# Reading a minibinder's edits against a Leptolyngbyaceae transposase

The surface at issue is mostly helical. One patch lies near the target's start, from Met1 and Ile2 through Ser4, Ser5, Leu6, Ala8, Glu9 and Arg12. The other runs along a long stretch from Glu87 to Ile118. Greasy residues (Leu90, Met94, Leu98, Leu108, Ile109, Ala112, Leu115) alternate with charged ones (Glu87, Glu97, Arg101, Lys105), so a binder has to satisfy both kinds of chemistry.

The target is a transposase from Leptolyngbyaceae, possibly one domain of it. Transposases move DNA segments from one place to another.

Target sequence: MINSSLEAERLRLQQLEDTIRASGRVALAKCWLTESHETKNFKTYTYIRLVTEKENGKTTSPSLGRPGSSRHREWQAAIARREALNEIALQAAMLQELMRRQENKQGLIDKALQLGSIESSTRQQRSEGDVCDRDTTPDI

The binder is a 63-residue helical minibinder. In its starting form, the prediction does not settle on a trustworthy placement against the target.

Starting binder: SFFDFLKNMSEGEQFHLLLFLFFELREQGKKEEAEEVKEYIEKSSSPAANRIFNRLLRYFEQQ

The predicted pose of the binder on its target:
Amino acid sequence: MINSSLEAERLRLQQLEDTIRASGRVALAKCWLTESHETKNFKTYTYIRLVTEKENGKTTSPSLGRPGSSRHREWQAAIARREALNEIALQAAMLQELMRRQENKQGLIDKALQLGSIESSTRQQRSEGDVCDRDTTPDI
Amino acid sequence: SFFDFLKNMSEGEQFHLLLFLFFELREQGKKEEAEEVKEYIEKSSSPAANRIFNRLLRYFEQQ
């Protein structure tokens, strides 16, 4: 039921986090990759730069070399790991709250069903005609 | 009304209630009500919440 599904997803997220952290470096916050173009000897070259925002709001942008360099690929992977871990943390926090509320779910469900039953009865009186017109066309 | 009740809840509280309500309606065989709740979840919840919802649907259907 939903309890076993919640626990299965919790375990999946934990295993995924562990796998990602074990696979390599994780980029710190406030850094990103960008391209820069430099003209040298009448030719334009593309370089990858690591833009880092310092605590004082100032930025640095050292070069990581040409697109596809080992440094570029290493940082690309480190940033991807960071973004994946941020998403996992968001989903884990939401899942943990769902699991915490699970003990009170019957009370909340009963209240919502009571409120929904009042509106559903009104809609069912109207919708029964509509549903019959739409869903039972073969009887025509 | 039920929707007025929802307005007084935070997004996280709404998602938790709607999620549990959806699965309860499914177990009671109230398909039209469950589909209405599902559509509300899909429209009102963040992408992250919807990814969790879709995962739970998948686990439920595999059982």

Every structure and every verdict here is computed; nothing has been measured at the bench. Each candidate is compared with the parent, meaning the best design so far.

## 1. F3Y + E13L + I52F + L56F

This candidate changes Phe3 in helix 1, Glu13 in helix 2, and Ile52 and Leu56 in helix 4. Predicted affinity decreases, so the starting design remains the parent. Neither version has a reliable placement, which means there are no trustworthy contacts to explain the drop. With four replacements made together, none can be blamed individually.

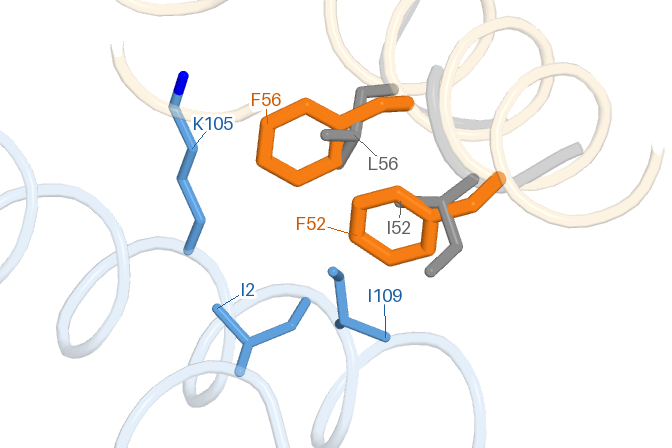
Close-up of I52F and L56F near target Ile2, Lys105 and Ile109, with the old side chains in gray, the new ones in orange and the target's residues in blue. Only one of the repeated predictions is pictured each time, with dashes for its possible hydrogen bonds; a bond that most other predictions lack is treated as absent in the text.

## 2. H16Y

The replacement swaps His16, in helix 2, for tyrosine. It is superior by the score, and by a wide margin, so Tyr16 is carried forward in the new parent. The starting design offers no dependable contact here, whereas Tyr16 is modelled against target Glu97, Leu98 and Arg101. A likely reason is that a larger aromatic ring gives Leu98 more greasy surface to meet.

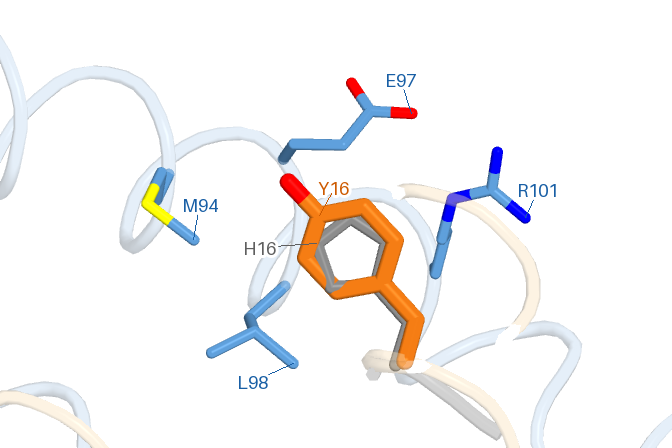
Close-up of H16Y with target Met94, Glu97, Leu98 and Arg101.

## 3. F5H + F15L + L17R + L25A

One replacement falls in helix 1 (Phe5) and three in helix 2 (Phe15, Leu17, Leu25). Together they are expected to hurt badly, and the parent stands. In the parent, Phe5 meets target Lys111 and Leu115, Phe15 meets Met94, Leu17 meets Leu108, and Leu25 meets Ile118. The candidate loses its reliable placement altogether. Less greasy surface overall probably contributes, but the set cannot be separated into individual effects.

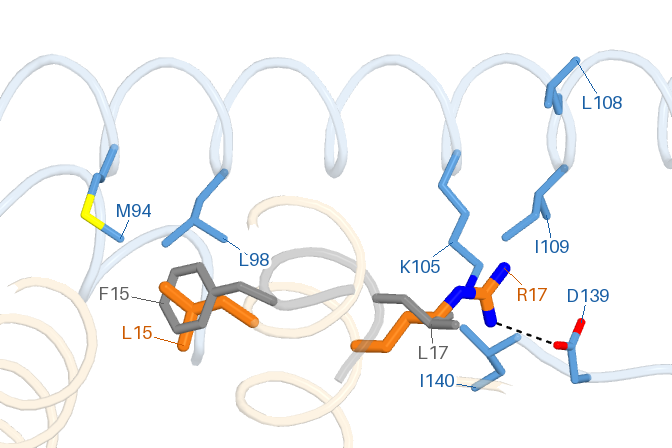
Close-up of F15L and L17R with target Met94, Leu98, Lys105, Leu108 and Ile109.

## 4. F20A

Phe20, in the middle of helix 2, becomes alanine. Predicted affinity decreases sharply, and the parent is kept. Phe20 touches target Ile2, Leu98, Arg101, Gln102 and Lys105, bridging the two patches. With Ala20, the model no longer finds a dependable placement. Alanine's small side chain probably leaves too much of that contact unfilled.

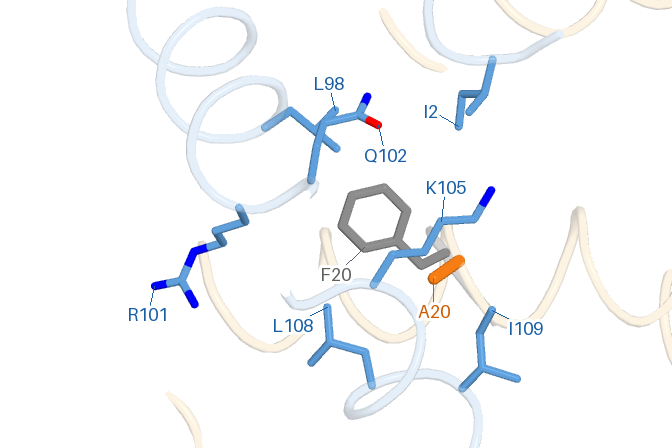
Close-up of F20A with target Ile2, Leu98, Arg101, Gln102 and Lys105.

## 5. Y16E

Here the tyrosine at position 16 of helix 2 gives way to glutamate. The score is essentially level with the parent's, and Tyr16 stays. Tyr16 lies against target Glu97, Leu98 and Arg101. Glu16 still touches Leu98 and Arg101 and gains salt bridges with Arg101 and Lys105, but it also sits close to Glu97, which has the same charge. Those gains and that repulsion may roughly cancel.

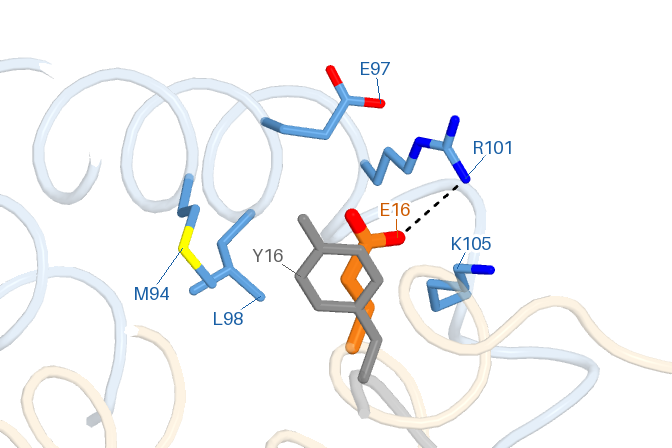
Close-up of Y16E with target Glu97, Leu98, Arg101 and Lys105.

## 6. R55I

Arg55, in helix 4, is replaced by isoleucine. The candidate is far inferior by the score, so Arg55 remains. The arginine forms a salt bridge with target Glu9 and rests against both Glu9 and Arg12, despite sharing a charge with the latter. Ile55 has no reliable contact, because the placement itself is lost. An uncharged side chain cannot replace the salt bridge to Glu9, which plausibly matters here.

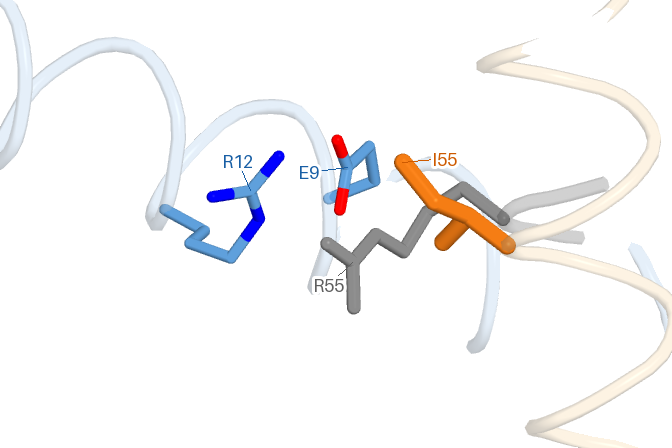
Close-up of R55I with target Glu9 and Arg12.

## 7. F23M

This replacement puts methionine in place of Phe23, late in helix 2. It is expected to hurt, though not drastically, and the parent is unchanged. Phe23 leans on target Ile2, while Met23 keeps no lasting contact with the target. The loss of an aromatic surface beside Ile2 fits the lower ranking.

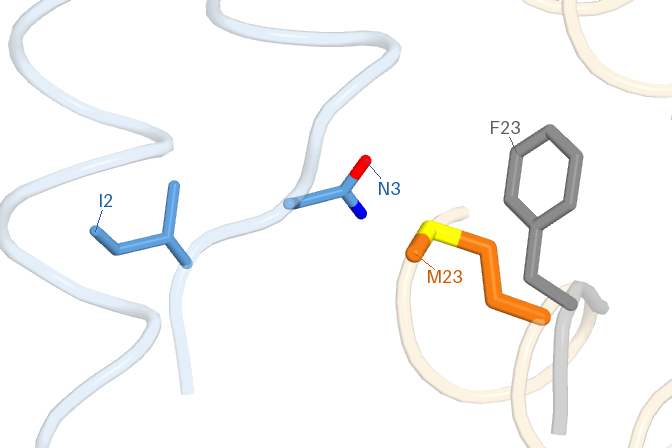
Close-up of F23M with target Ile2 and Asn3.

## 8. I52A

Ile52, in helix 4, is cut back to alanine. Predicted affinity falls steeply, and Ile52 is retained. The isoleucine sits against target Gln91 and Met94; the alanine version has no dependable placement. Lost greasy bulk next to Met94 is the probable cause.

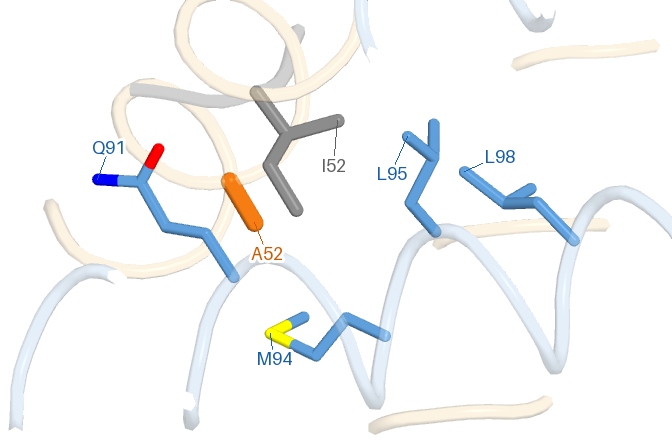
Close-up of I52A, overlaid on the earlier design's pose, with target Gln91, Met94, Leu95 and Leu98.

## 9. R51K

Lysine takes the place of Arg51 in helix 4. The two versions score about the same, and the parent keeps its arginine. Arg51 makes a salt bridge with target Glu87. Lys51 makes it too, and also touches Gln91. Since both side chains are positively charged, either can plausibly answer Glu87.

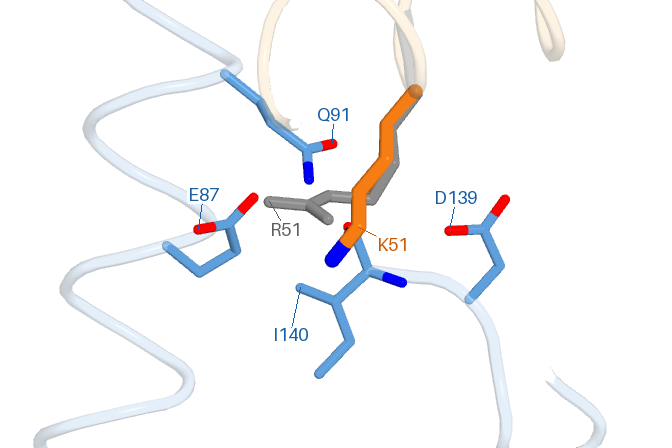
Close-up of R51K, old binder overlaid on the new pose, with target Glu87 and Gln91.

## 10. E33S

In helix 3, Glu33 is replaced by serine. Predicted affinity hardly moves, and Glu33 stays in the parent. The glutamate makes only slight contact with target Ile118 and Glu119, and Ser33 makes none that lasts. With so little contact to lose, a flat result is unsurprising.

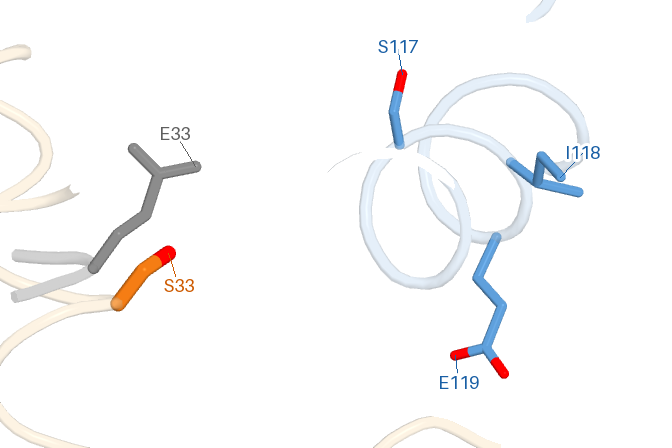
Close-up of E33S with target Ser117, Ile118 and Glu119.

## 11. Y59Q

Tyr59, near the end of helix 4, becomes glutamine. The candidate is inferior by the score, and the tyrosine is kept. Tyr59 touches target Ser5, Ala8 and Glu9 and hydrogen-bonds to Glu9. Gln59 still reaches Ser5 and Ala8 but drops Glu9, although the binder's Leu56 now touches that residue. The missing hydrogen bond may account for the decrease.

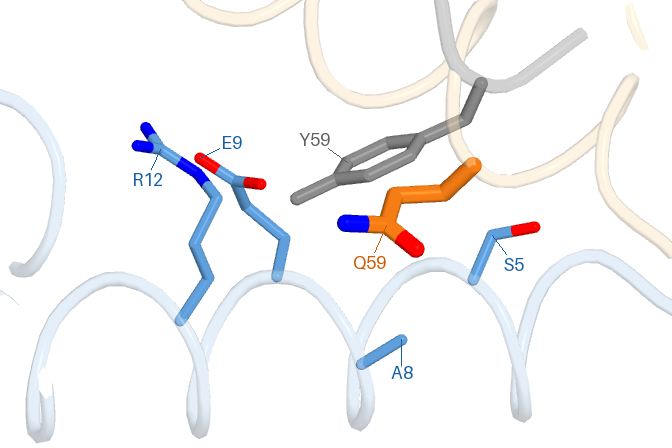
Close-up of Y59Q with target Ser5, Ala8, Glu9 and Arg12.

## 12. Q63Y

The binder's last residue, Gln63, lies in a loop and is changed to tyrosine. This is expected to hurt, so the parent does not change. Gln63 lightly touches target Met1, Ser4 and Ser5, whereas Tyr63 holds no steady contact. Losing a polar partner for the two serines could explain part of it, but the original contact is too slight to say much.

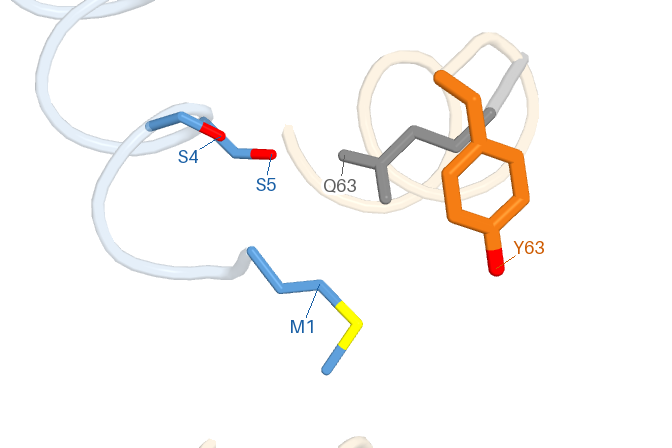
Close-up of Q63Y with target Met1, Ser4 and Ser5.

## 13. L21H

Leu21, in helix 2, is exchanged for histidine. Predicted affinity decreases by a large amount, and Leu21 remains. The leucine lies against target Ala112 and Ile118; with His21 the reliable placement disappears. A more polar ring is probably a poor match for these two greasy neighbors.

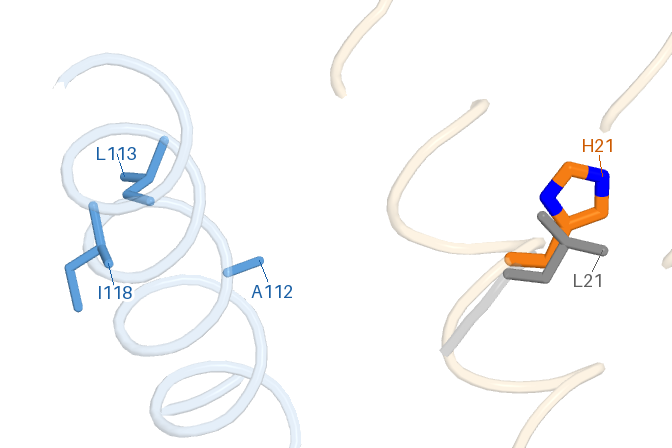
Close-up of L21H with target Ala112, Leu113 and Ile118.

## 14. F20W

Phe20, tested earlier as alanine, now becomes tryptophan. The result is inferior by the score, and the phenylalanine stays. Trp20 keeps target Ile2, Leu98, Gln102 and Lys105, loses Arg101 and gains Leu6. Elsewhere, the side chain of the binder's Tyr16 gains a hydrogen bond to the backbone of Met94. Contact is therefore largely preserved, and the list does not explain the drop; the larger ring system may simply fit less well.

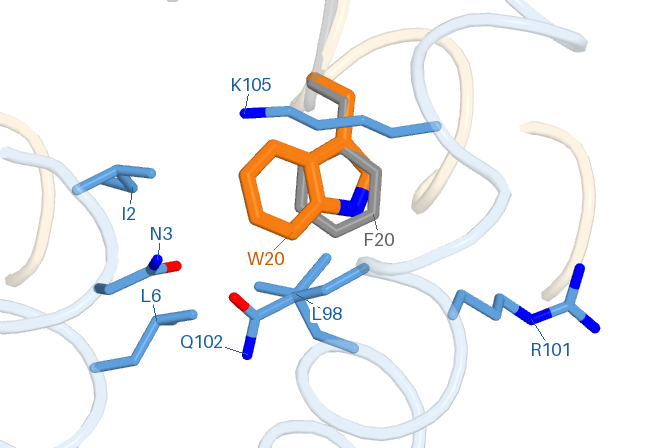
Close-up of F20W, old binder overlaid on the new pose, with target Ile2, Leu6, Leu98, Arg101, Gln102 and Lys105.

## 15. Y16F + L19I + F20L + R55Q

Three replacements sit in helix 2 and one, R55Q, in helix 4. As a set they are expected to hurt severely, and none is adopted. Phe16 keeps Tyr16's contacts with target Glu97, Leu98 and Arg101, and Ile19 still meets Leu98. Leu20 gives up Ile2 and Lys105 while picking up Ile109. Gln55 retains Glu9 but loses its salt bridge and the contact with Arg12. Losing that charge pairing is a plausible contributor, though the shared result cannot be pinned on it.

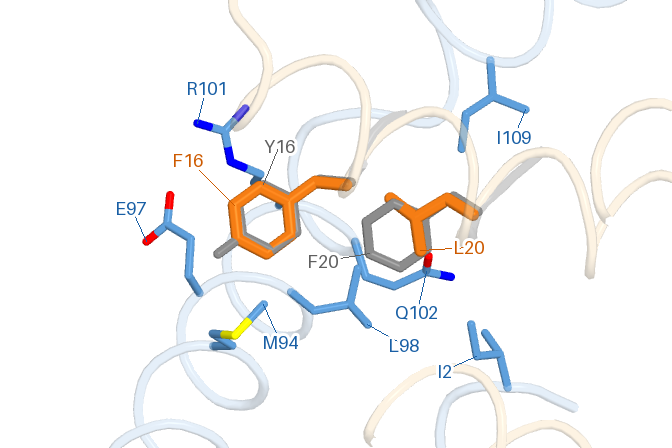
Close-up of Y16F and F20L, old binder overlaid on the new pose, with target Ile2, Glu97, Leu98, Arg101, Gln102 and Ile109.

## 16. I52V

Position 52 in helix 4 changes from isoleucine to valine. Predicted affinity increases greatly, and Val52 joins Tyr16 in the new parent. Val52 touches the same target residues as Ile52 did, Gln91 and Met94. Elsewhere, Tyr16 adds Met94 while Phe20 lets go of Ile2. These small exchanges do not account for so large a gain.

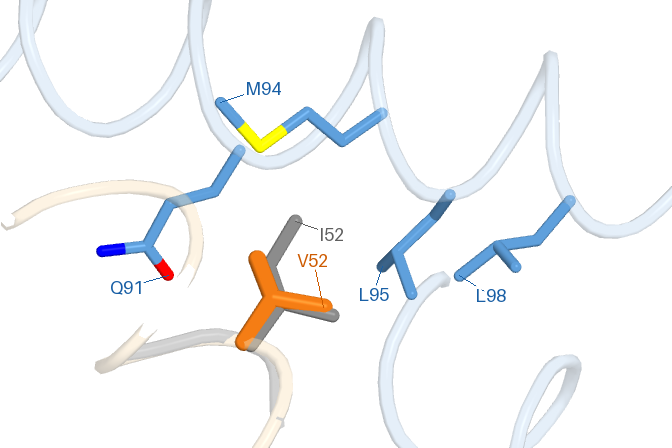
Close-up of I52V, old binder overlaid on the new pose, with target Gln91, Met94, Leu95 and Leu98.

## 17. L19T + F20L + A48S + Y59N

Two replacements fall in helix 2 and two in helix 4. The combination is superior by the score, a plain gain, and all four are carried forward.

Thr19 still meets target Leu98. Leu20 keeps Leu98, Arg101 and Gln102 but releases Lys105 and Ile109. Ser48 stays against Leu90 and adds a hydrogen bond to Glu87. Asn59 gives up Ala8 and Glu9, yet its side chain hydrogen-bonds to the backbone of Ser5.

The whole pose also shifts: Glu24 gains a salt bridge with Lys105, Leu56 reaches Leu95, and Phe60's backbone hydrogen-bonds to Ser5, while Phe5 loses Lys111. Added polar pairing may help, but no single replacement can claim the gain.

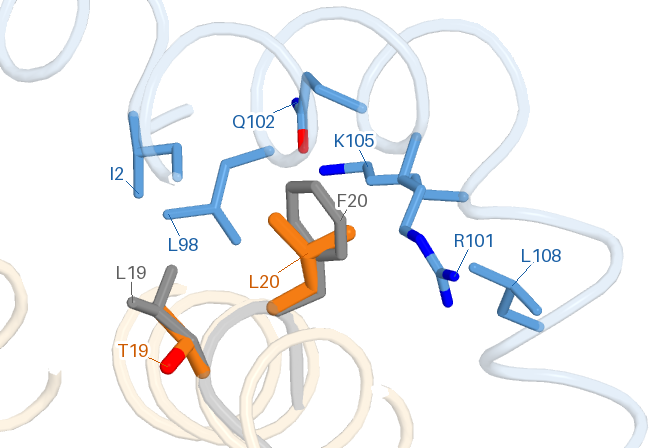
Close-up of L19T and F20L, old binder overlaid on the new pose, with target Ile2, Leu98, Arg101, Gln102 and Lys105.

## The best design

The last candidate is the overall best, and its score is far above the starting design's. It carries H16Y, I52V, L19T, F20L, A48S and Y59N, and its placement is now predicted with confidence.

Final binder: SFFDFLKNMSEGEQFYLLTLLFFELREQGKKEEAEEVKEYIEKSSSPSANRVFNRLLRNFEQQ

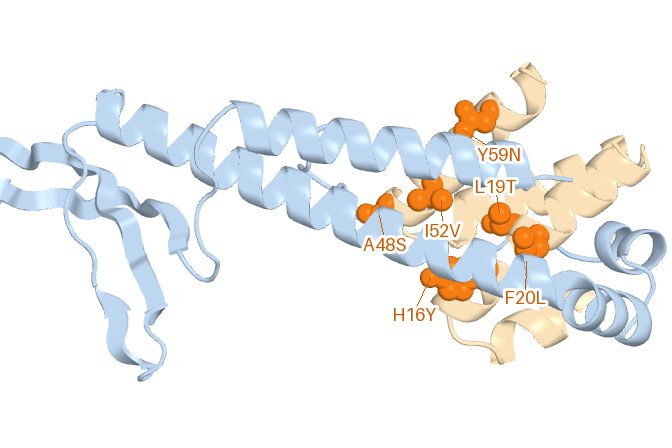
The whole final complex, with the target in pale blue, the binder in pale orange and the side chains that differ from the start as orange spheres.

## What this target wants from a binder

The predictions favor a greasy core along helix 2. Position 21 wants leucine rather than histidine against Ala112, Ile109 and Ile118, and position 23 wants phenylalanine over methionine beside Ile2. Position 20 needs bulk: alanine fails badly and tryptophan trails phenylalanine. Leucine there appears in one losing set and one winning set, so it is tolerated in the right company. Position 16 favors tyrosine over histidine near Leu98, with glutamate scoring about equal to tyrosine.

In helix 4, position 52 favors valine over isoleucine, and alanine is too small to sit against Met94. Around this core, charges should be matched. Arg55 opposite Glu9 looks important, since isoleucine is costly there. Position 51 needs a positive charge for Glu87, from either arginine or lysine. Glu13 and Glu24 pair with Arg101 and Lys105 in the final model, though no candidate tests either pairing alone.

Near Ser5, polar groups seem welcome. Gln63 is preferred to tyrosine, while asparagine at 59 is supported only as part of a set. Position 33 matters little. Above all, the predictions advise against shrinking the greasy contacts, placing a polar ring among them, or removing the charge that answers Glu9.